Engineer: The surface this nanobody covers combines strands, a helix and cysteine-bearing loops on a bacterial YgiT-type zinc finger domain-containing protein.

The target sequence: MANCPLCGGEKKLGKTIYSVDLRGGVVVVRDVPAQICSQCGEEWIDAQTAQVLEEIVNEAKKRACQVEVLSF

The starting binder: QVQLQESGGGLVQAGGSLRLSCTTSGFTSSSYWLSWFRQAPGEEREFVGEIHTRYDYTRYADSVKGRFTISRDNAKNTFYLQMNSLKTEDTAVYYCARRTKNIEAYSALLFDPWGQGTQVTVSS

Predicted starting complex, target first:
């Protein structure tokens, strides 16, 4: 398992919550795959996961809800 | 309210230097990336460089590596982009933006907030 680039600690596979304020509403995405550093707690999201997050957020933007909570 | 404000843009001759500032307000998290992007007319926003606040870890786009340096002043809630050896191709509107996760992709939709931008013009 690759070590955390910031502190050198071990990273473990886990899940996180991602949120973004789009000025017209807040989008929260649960169960986002991440590697979480056991030493410093930093959460690492790879490019493929980020691409899916972008798609989810972009689609949520079209619905214009004040608050939306989605699963990955 | 979480806000970012860029300042320090202007006109400078090629080979010159300029320091941009990004002042933050309303932030409650102490762990995030502050990233700089730039956009020339008719082009997409291009990543320039970023700093992570926990360990002051920095990284830069290859096109600016060795010429640009990112730093911060915690007492002033301000981040700086020091631009040296400026080239005409560095002409752009420069933006700062925040993200709270360590993400390998630089999609604009995954950053909030964004600053309003400051113009840098490098003349030959």
């Amino acid at each position: 398992m690759a070590n955390c680039p910031l502190c050198g600690g071990e990273k473990k596979l886990g899940k996180t919550i991602y949120s973004v304020d789009l000025r017209g509403g807040v989008v929260v995405v649960r169960d986002v795959p991440a590697q979480i550093c056991s030493q410093c707690g930093e959460e690492w999201i790879d490019a493929q996961t980020a691409q899916v997050l972008e798609e989810i957020v972009n689609e949520a933007k079209k619905r214009a809800c004040q608050v939306e909570v989605l699963s990955f | 309210q979480v806000q970012l404000q860029e300042s320090g843009g202007g006109l400078v001759q090629a080979g010159g230097s300029l320091r941009l500032s990004c002042t933050t307000s309303g932030f409650t998290s102490s762990s995030y990336w502050l990233s700089w992007f730039r956009q020339a007319p008719g082009e997409e926003r291009e990543f320039v460089g970023e700093i992570h606040t926990r360990y002051d870890y920095t990284r830069y786009a290859d096109s600016v590596k060795g010429r640009f340096t990112i730093s911060r002043d915690n007492a002033k809630n301000t981040f700086y982009l020091q631009m040296n050896s400026l080239k005409t191709e560095d002409t752009a509107v420069y933006y700062c933006a925040r993200r709270t996760k360590n993400i390998e992709a630089y999609s604009a939709l995954l950053f909030d907030p964004w600053g309003q931008g400051t113009q840098v013009t490098v003349s030959s």

Analyst: Every structure and binding outcome here comes from prediction, not measurement. Numbering runs sequentially along each chain, without an antibody scheme. Each design is compared with its parent, the best so far, and only improvements carry forward.

Engineer: In CDR3, Glu104 pairs backbones with target Ile45, and Leu110 rests against target Tyr18 and Glu54. Do phenylalanine in place of Glu104 and valine in place of Leu110 make a weaker binder?

Analyst: Yes, a weaker one is predicted. No reliable pose emerges, and neither mutation can be singled out.

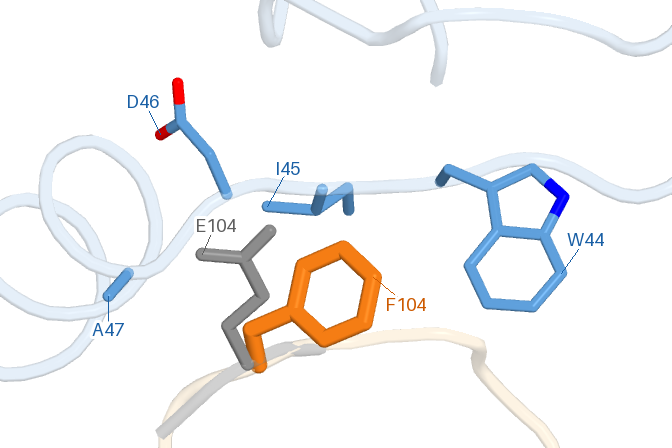
Phenylalanine (orange) in place of Glu104 (gray), with target Trp44, Ile45, Asp46 and Ala47 in blue. The close-ups each come from a single predicted structure, whose polar contacts are dashed; the description keeps to bonds found in a majority of the models.

Engineer: Asn102 hydrogen-bonds to target Glu42, Glu43 and Ile45, while Asp112 grazes target Val20 and Asp21. What do glycine in place of Asn102 and proline in place of Asp112 do to affinity?

Analyst: Nothing meaningful; predicted affinity holds steady. Glycine bonds to the same partners through its backbone, and binder Trp33 takes over the packing against target Trp44, perhaps compensating for the missing side chain.

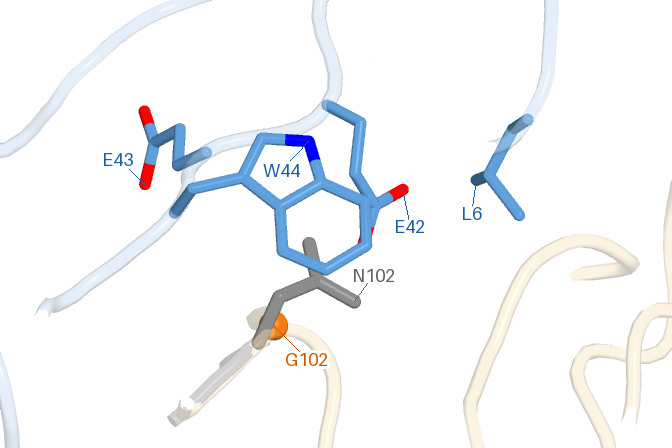
Glycine in place of Asn102, near target Glu42, Glu43 and Trp44.

Engineer: His52, in CDR2, touches target Leu6. Do lysine in place of His52 and valine in place of Asn102 push affinity up or down?

Analyst: Down, in the prediction, with no dependable pose to show which mutation is responsible.

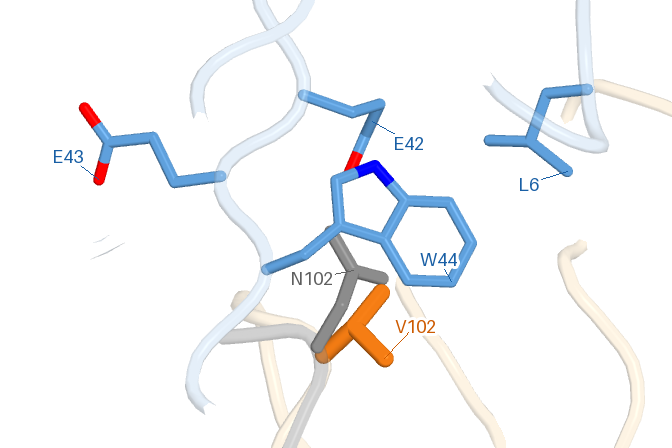
Valine in place of Asn102, near target Glu42 and Trp44.

Engineer: Ile103 lies against target Ile45. Should arginine in place of Ile103, with serine in place of Asn102, be avoided?

Analyst: Yes, predicted binding drops. The binder's placement is uncertain, but a charge may suit that hydrophobic contact poorly.

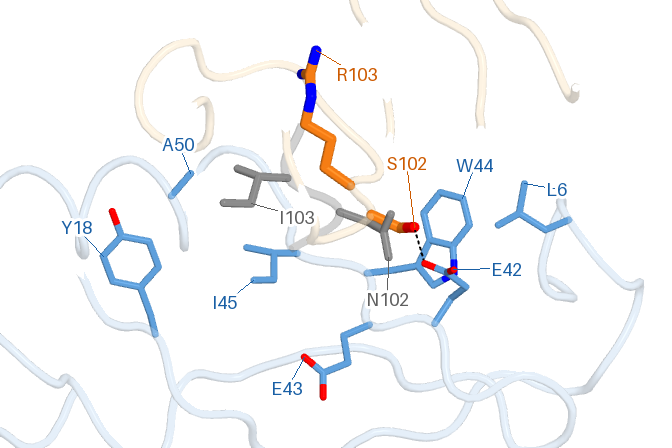
Serine in place of Asn102 and arginine in place of Ile103, near target Tyr18, Glu42 and Ile45.

Engineer: Tyr55 covers target Leu6 and Cys7, and Leu110 meets target Tyr18 with both backbone and side chain. Is binding gained or reduced with arginine in place of Tyr55 and glycine in place of Leu110?

Analyst: Neither; it's predicted to stay about level. Arginine still touches target Leu6, and glycine keeps the backbone bond. Binder Leu109 moves onto target Tyr18, Ala50 and Leu53, possibly standing in for the lost leucine.

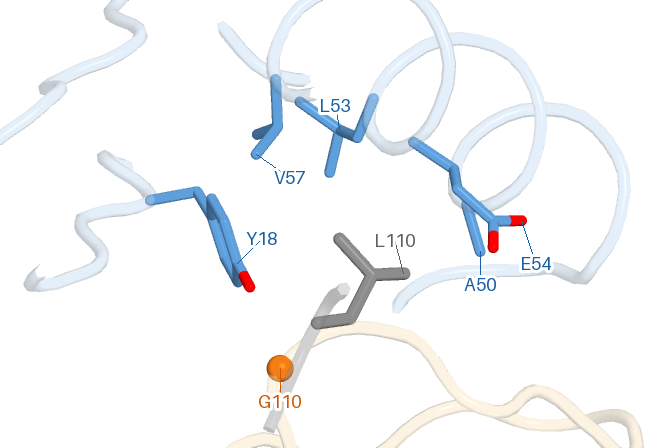
Glycine in place of Leu110, near target Tyr18, Leu53 and Glu54.

Engineer: Glu104 also contacts target Asp46 and Ala47, whereas Tyr106 has no steady partner. Would glutamine in place of Glu104 and proline in place of Tyr106 weaken the binder?

Analyst: No, it's predicted to be stronger, and this becomes the parent. Gln104 only brushes target Ile45, and Pro106 target Glu54, so contacts explain little. Removing a negative charge beside an acidic surface, or stiffening the loop, might help.

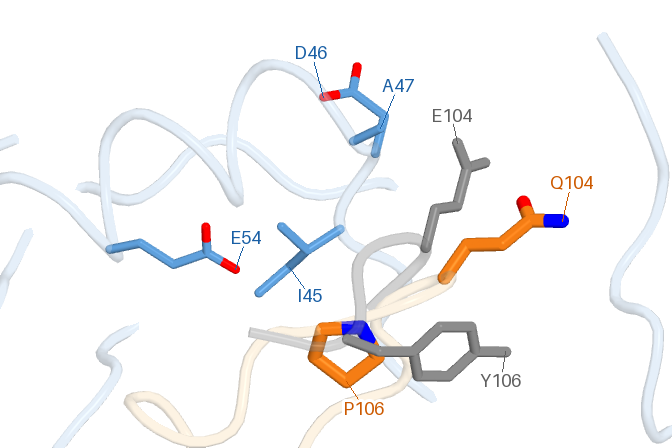
Glutamine in place of Glu104 and proline in place of Tyr106, near target Ile45, Asp46 and Glu54.

Engineer: Asp112 now rests on target Val20 and bonds to the backbone of target Asp21; Tyr55 keeps its contacts. What do valine in place of Tyr55 and tryptophan in place of Asp112 do to affinity?

Analyst: They lower it, as modelled. Valine has no steady contact, probably being too short, while tryptophan touches target Asp21 and Arg23 without the hydrogen bond.

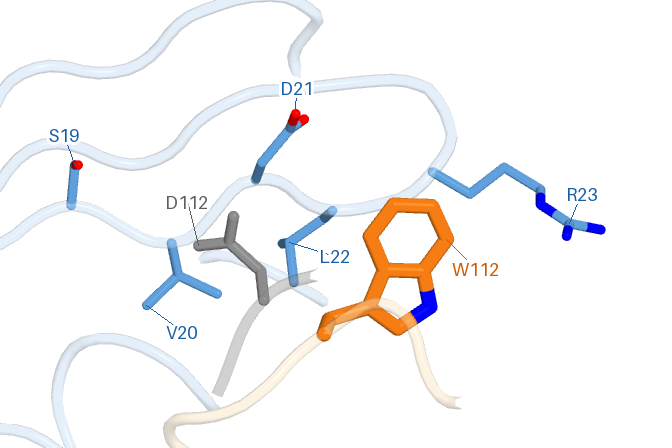
Tryptophan in place of Asp112, near target Val20, Asp21 and Arg23.

Engineer: In this parent, His52 also bonds to target Glu42. Would you expect valine in place of His52 and arginine in place of Asp112 to move affinity up or down?

Analyst: Far down, by prediction, with no convincing pose. Losing either residue's hydrogen bond could contribute.

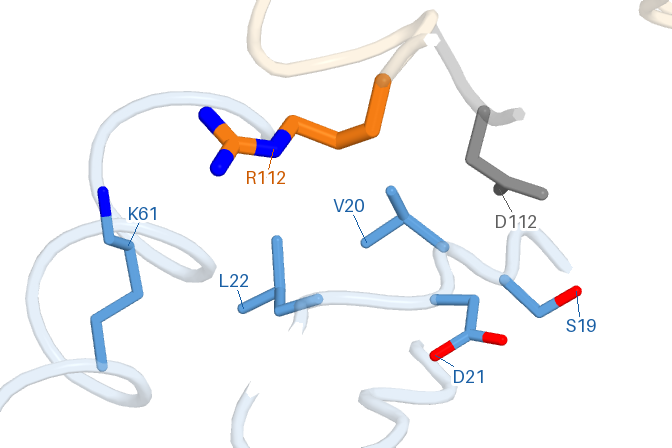
Arginine in place of Asp112, near target Val20, Asp21 and Lys61.

Engineer: Arg54 forms a salt bridge with target Glu42 and bonds to the backbone of target Cys40. Should serine in place of Arg54 be avoided?

Analyst: Yes, computed binding drops. Serine makes no lasting contact, suggesting that arginine's reach and positive charge matter here.

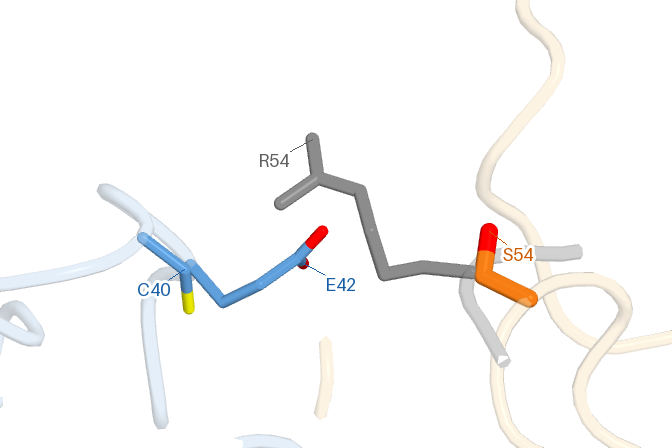
Serine in place of Arg54, with target Cys40 and Glu42.

Engineer: Phe111 only skims target Val20. Is binding gained or reduced with isoleucine in place of Phe111?

Analyst: Reduced, in the prediction, and the pose is unresolved. So faint a contact doesn't explain that; the ring may support the binder's own loop.

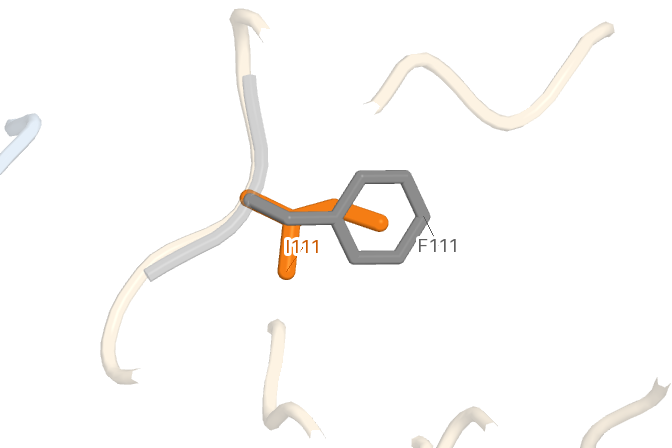
Isoleucine in place of Phe111, with no target residue close enough to draw.

Engineer: At those same contacts with target Leu6, Cys7 and Val20, do leucine in place of Tyr55 and tyrosine in place of Phe111 make a weaker binder?

Analyst: A stronger one is predicted, in fact, so both carry forward. Leu55 lies against target Pro5 and Leu6, Tyr111 has no steady target partner, and binder Arg54 loses its bonds. The contacts don't account for the gain.

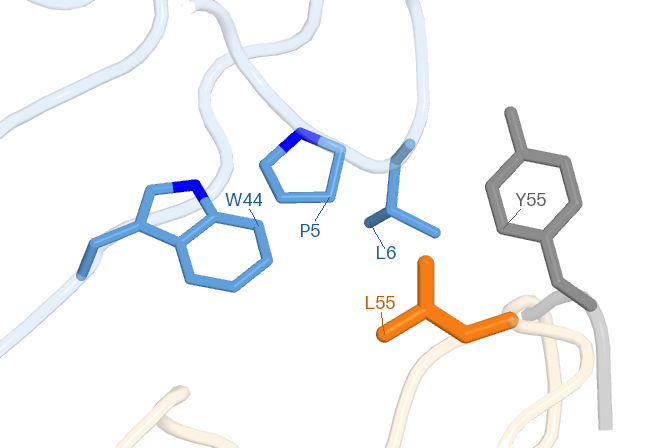
Leucine in place of Tyr55, near target Pro5 and Leu6, with the old binder overlaid on the new pose.

Engineer: Lys101 lies along target Thr16, Tyr18 and Ile45 and forms a salt bridge with target Glu43. What does histidine in place of Lys101, with tyrosine in place of Leu55, do to affinity?

Analyst: It lowers predicted affinity. Tyr55 and Arg54 regain their earlier contacts, and histidine hydrogen-bonds to target Thr16 and Glu43. Losing lysine's salt bridge may outweigh that.

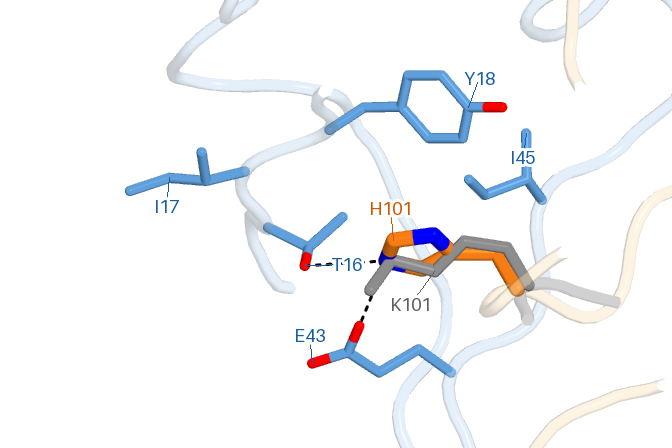
Histidine in place of Lys101, near target Thr16, Tyr18 and Glu43.

Engineer: Ile103 sits against target Tyr18 and Ile45, and Ser107 hydrogen-bonds to target Glu54. Do leucine in place of Ile103 and glutamate in place of Ser107 push affinity up or down?

Analyst: Sharply down, as computed. The pose shifts, leucine loses target Tyr18, and glutamate finds no stable partner, plausibly because target Glu54 repels it.

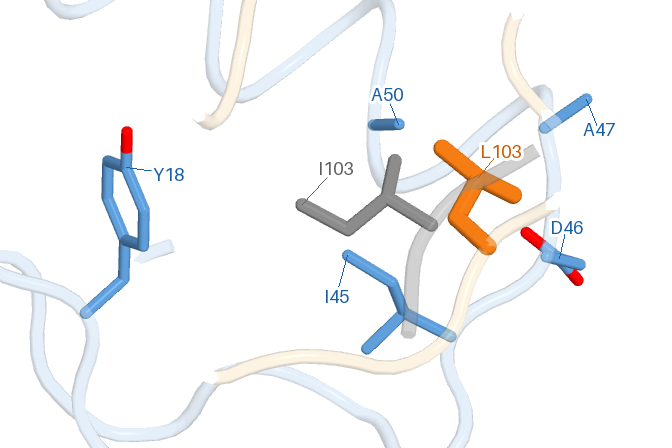
Leucine in place of Ile103, near target Tyr18 and Ile45.

Engineer: Leu55 meets target Pro5 and Leu6, and Pro106 grazes target Glu54. Should valine in place of Leu55 with aspartate in place of Pro106 be avoided?

Analyst: Yes, predicted binding drops steeply, leaving no trustworthy pose. Valine's shorter reach or another acid near target Glu54 could be responsible.

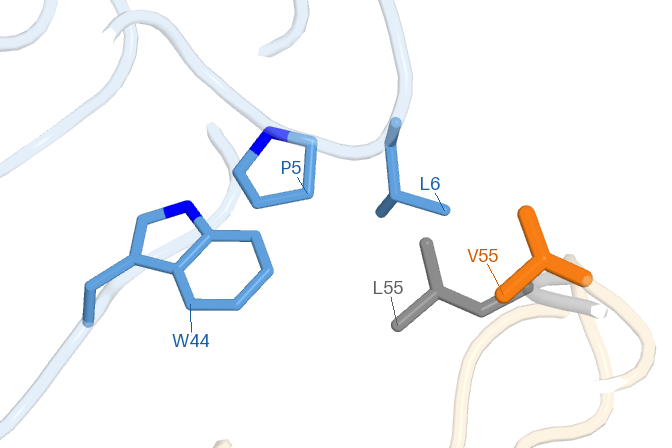
Valine in place of Leu55, overlaid on the parent's pose near target Pro5 and Leu6.

Engineer: Leu109 touches target Asn58, and Asp112 still holds target Asp21. Is binding gained or reduced with arginine in place of Leu109 and lysine in place of Asp112?

Analyst: Greatly reduced, by prediction. The binder has no settled position, so there are no contacts to explain it.

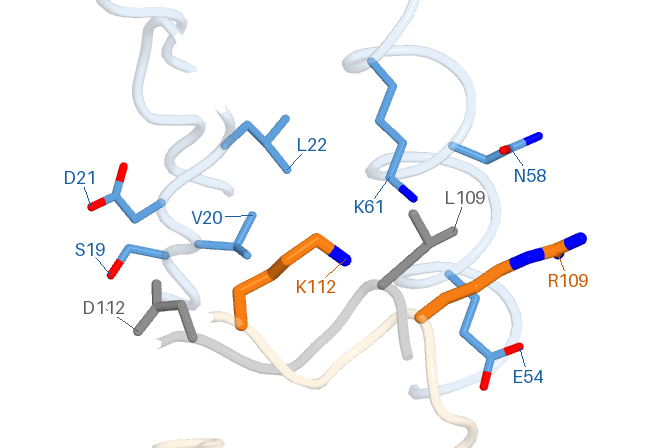
Arginine in place of Leu109 and lysine in place of Asp112, near target Asp21, Asn58 and Lys61.

Engineer: His52 leans on target Leu6, and Ala105 just reaches target Glu54. Do isoleucine in place of His52 and histidine in place of Ala105 make a weaker binder?

Analyst: Yes, much weaker as modelled, without a credible pose. Every design replacing His52 fares worse, hinting that it matters, though each carries a second mutation.

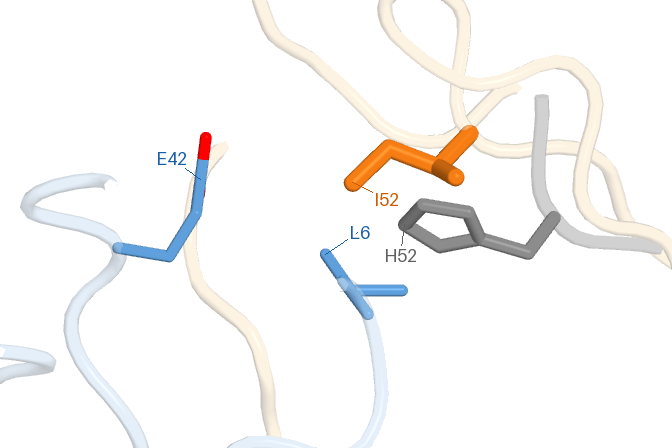
Isoleucine in place of His52, near target Leu6 and Glu42.

Engineer: Ser31, in CDR1, bonds to target Glu42, as Ser107 does to target Glu54. What do asparagine in place of Ser31 and tyrosine in place of Ser107 do to affinity?

Analyst: They're predicted to lower it. Asparagine keeps its bond, while tyrosine lies across target Ala50, Gln51 and Glu54 without hydrogen bonding. Binder Asn102 loses backbone pairing with target Glu43, so added bulk may displace CDR3.

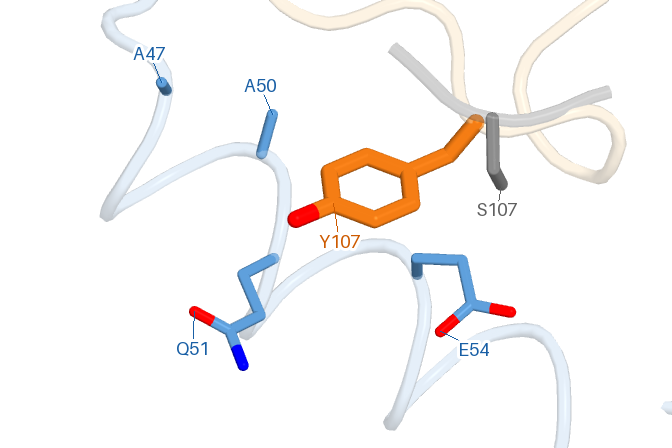
Tyrosine in place of Ser107, near target Ala50, Gln51 and Glu54.

Engineer: Asn102 runs alongside target Glu42 through Ile45. Does glutamine in place of Asn102 send affinity up or down?

Analyst: Far down, in the prediction. Glutamine keeps the backbone pairing and most contacts, which leaves so large a drop unexplained. Its extra length may spoil the side-chain bond to target Glu43's backbone, which disappears.

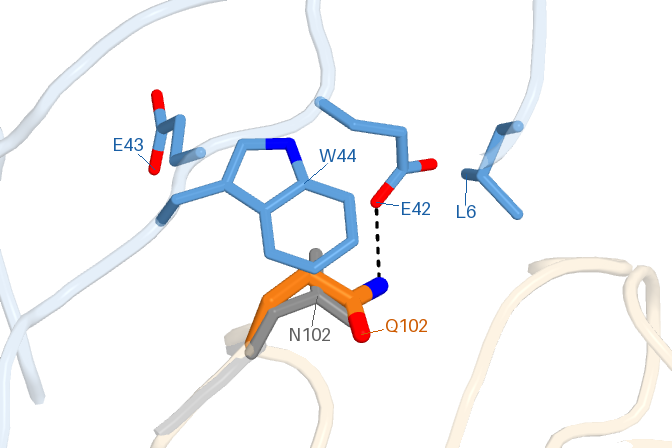
Glutamine in place of Asn102, near target Glu42, Glu43 and Trp44.

Engineer: Leu55 still rests on target Pro5 and Leu6. Should tryptophan in place of Leu55 be avoided?

Analyst: No, it boosts predicted binding and is kept. Tryptophan spans target Leu6, Cys7, Cys40 and Glu42, hydrogen-bonding to the last, while binder His52 and Arg54 re-engage that glutamate. A broad ring with a hydrogen-bond donor seems to suit this partly hydrophobic, partly acidic patch.

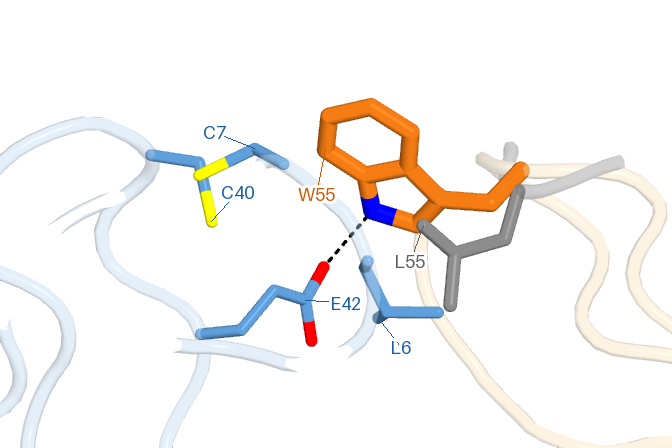
Tryptophan in place of Leu55, near target Leu6, Cys7, Cys40 and Glu42, with the old binder overlaid on the new pose.

Engineer: Which design is best overall?

Analyst: That one, with Trp55, Gln104, Pro106 and Tyr111, is predicted to bind far better than the start.

Its sequence: QVQLQESGGGLVQAGGSLRLSCTTSGFTSSSYWLSWFRQAPGEEREFVGEIHTRWDYTRYADSVKGRFTISRDNAKNTFYLQMNSLKTEDTAVYYCARRTKNIQAPSALLYDPWGQGTQVTVSS

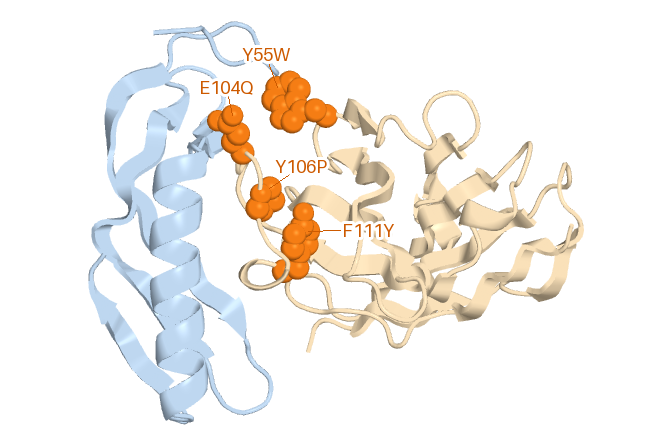
The final complex, with the target pale blue, the binder pale orange and the changed side chains as orange spheres.

Engineer: What does this target want from a binder?

Analyst: The predictions favor hydrogen-bond donors and positive charge facing target Glu42 and Glu43, supplied by Ser31, His52, Arg54, Lys101 and Asn102, with Trp55 covering the cysteine loops. Asn102 and Gln104 pair backbones with the target, and hydrophobic Ile103 and Leu110 cover target Tyr18. Small, polar Ser107 meets target Glu54, and Asp112 holds the backbone of target Asp21.

They disfavor serine at binder position 54, glutamine at 102 and isoleucine at 111. Less certainly, since these mutations come in pairs, they disfavor replacing His52, valine at 55, acids at 106 or 107, and positive charge at 112.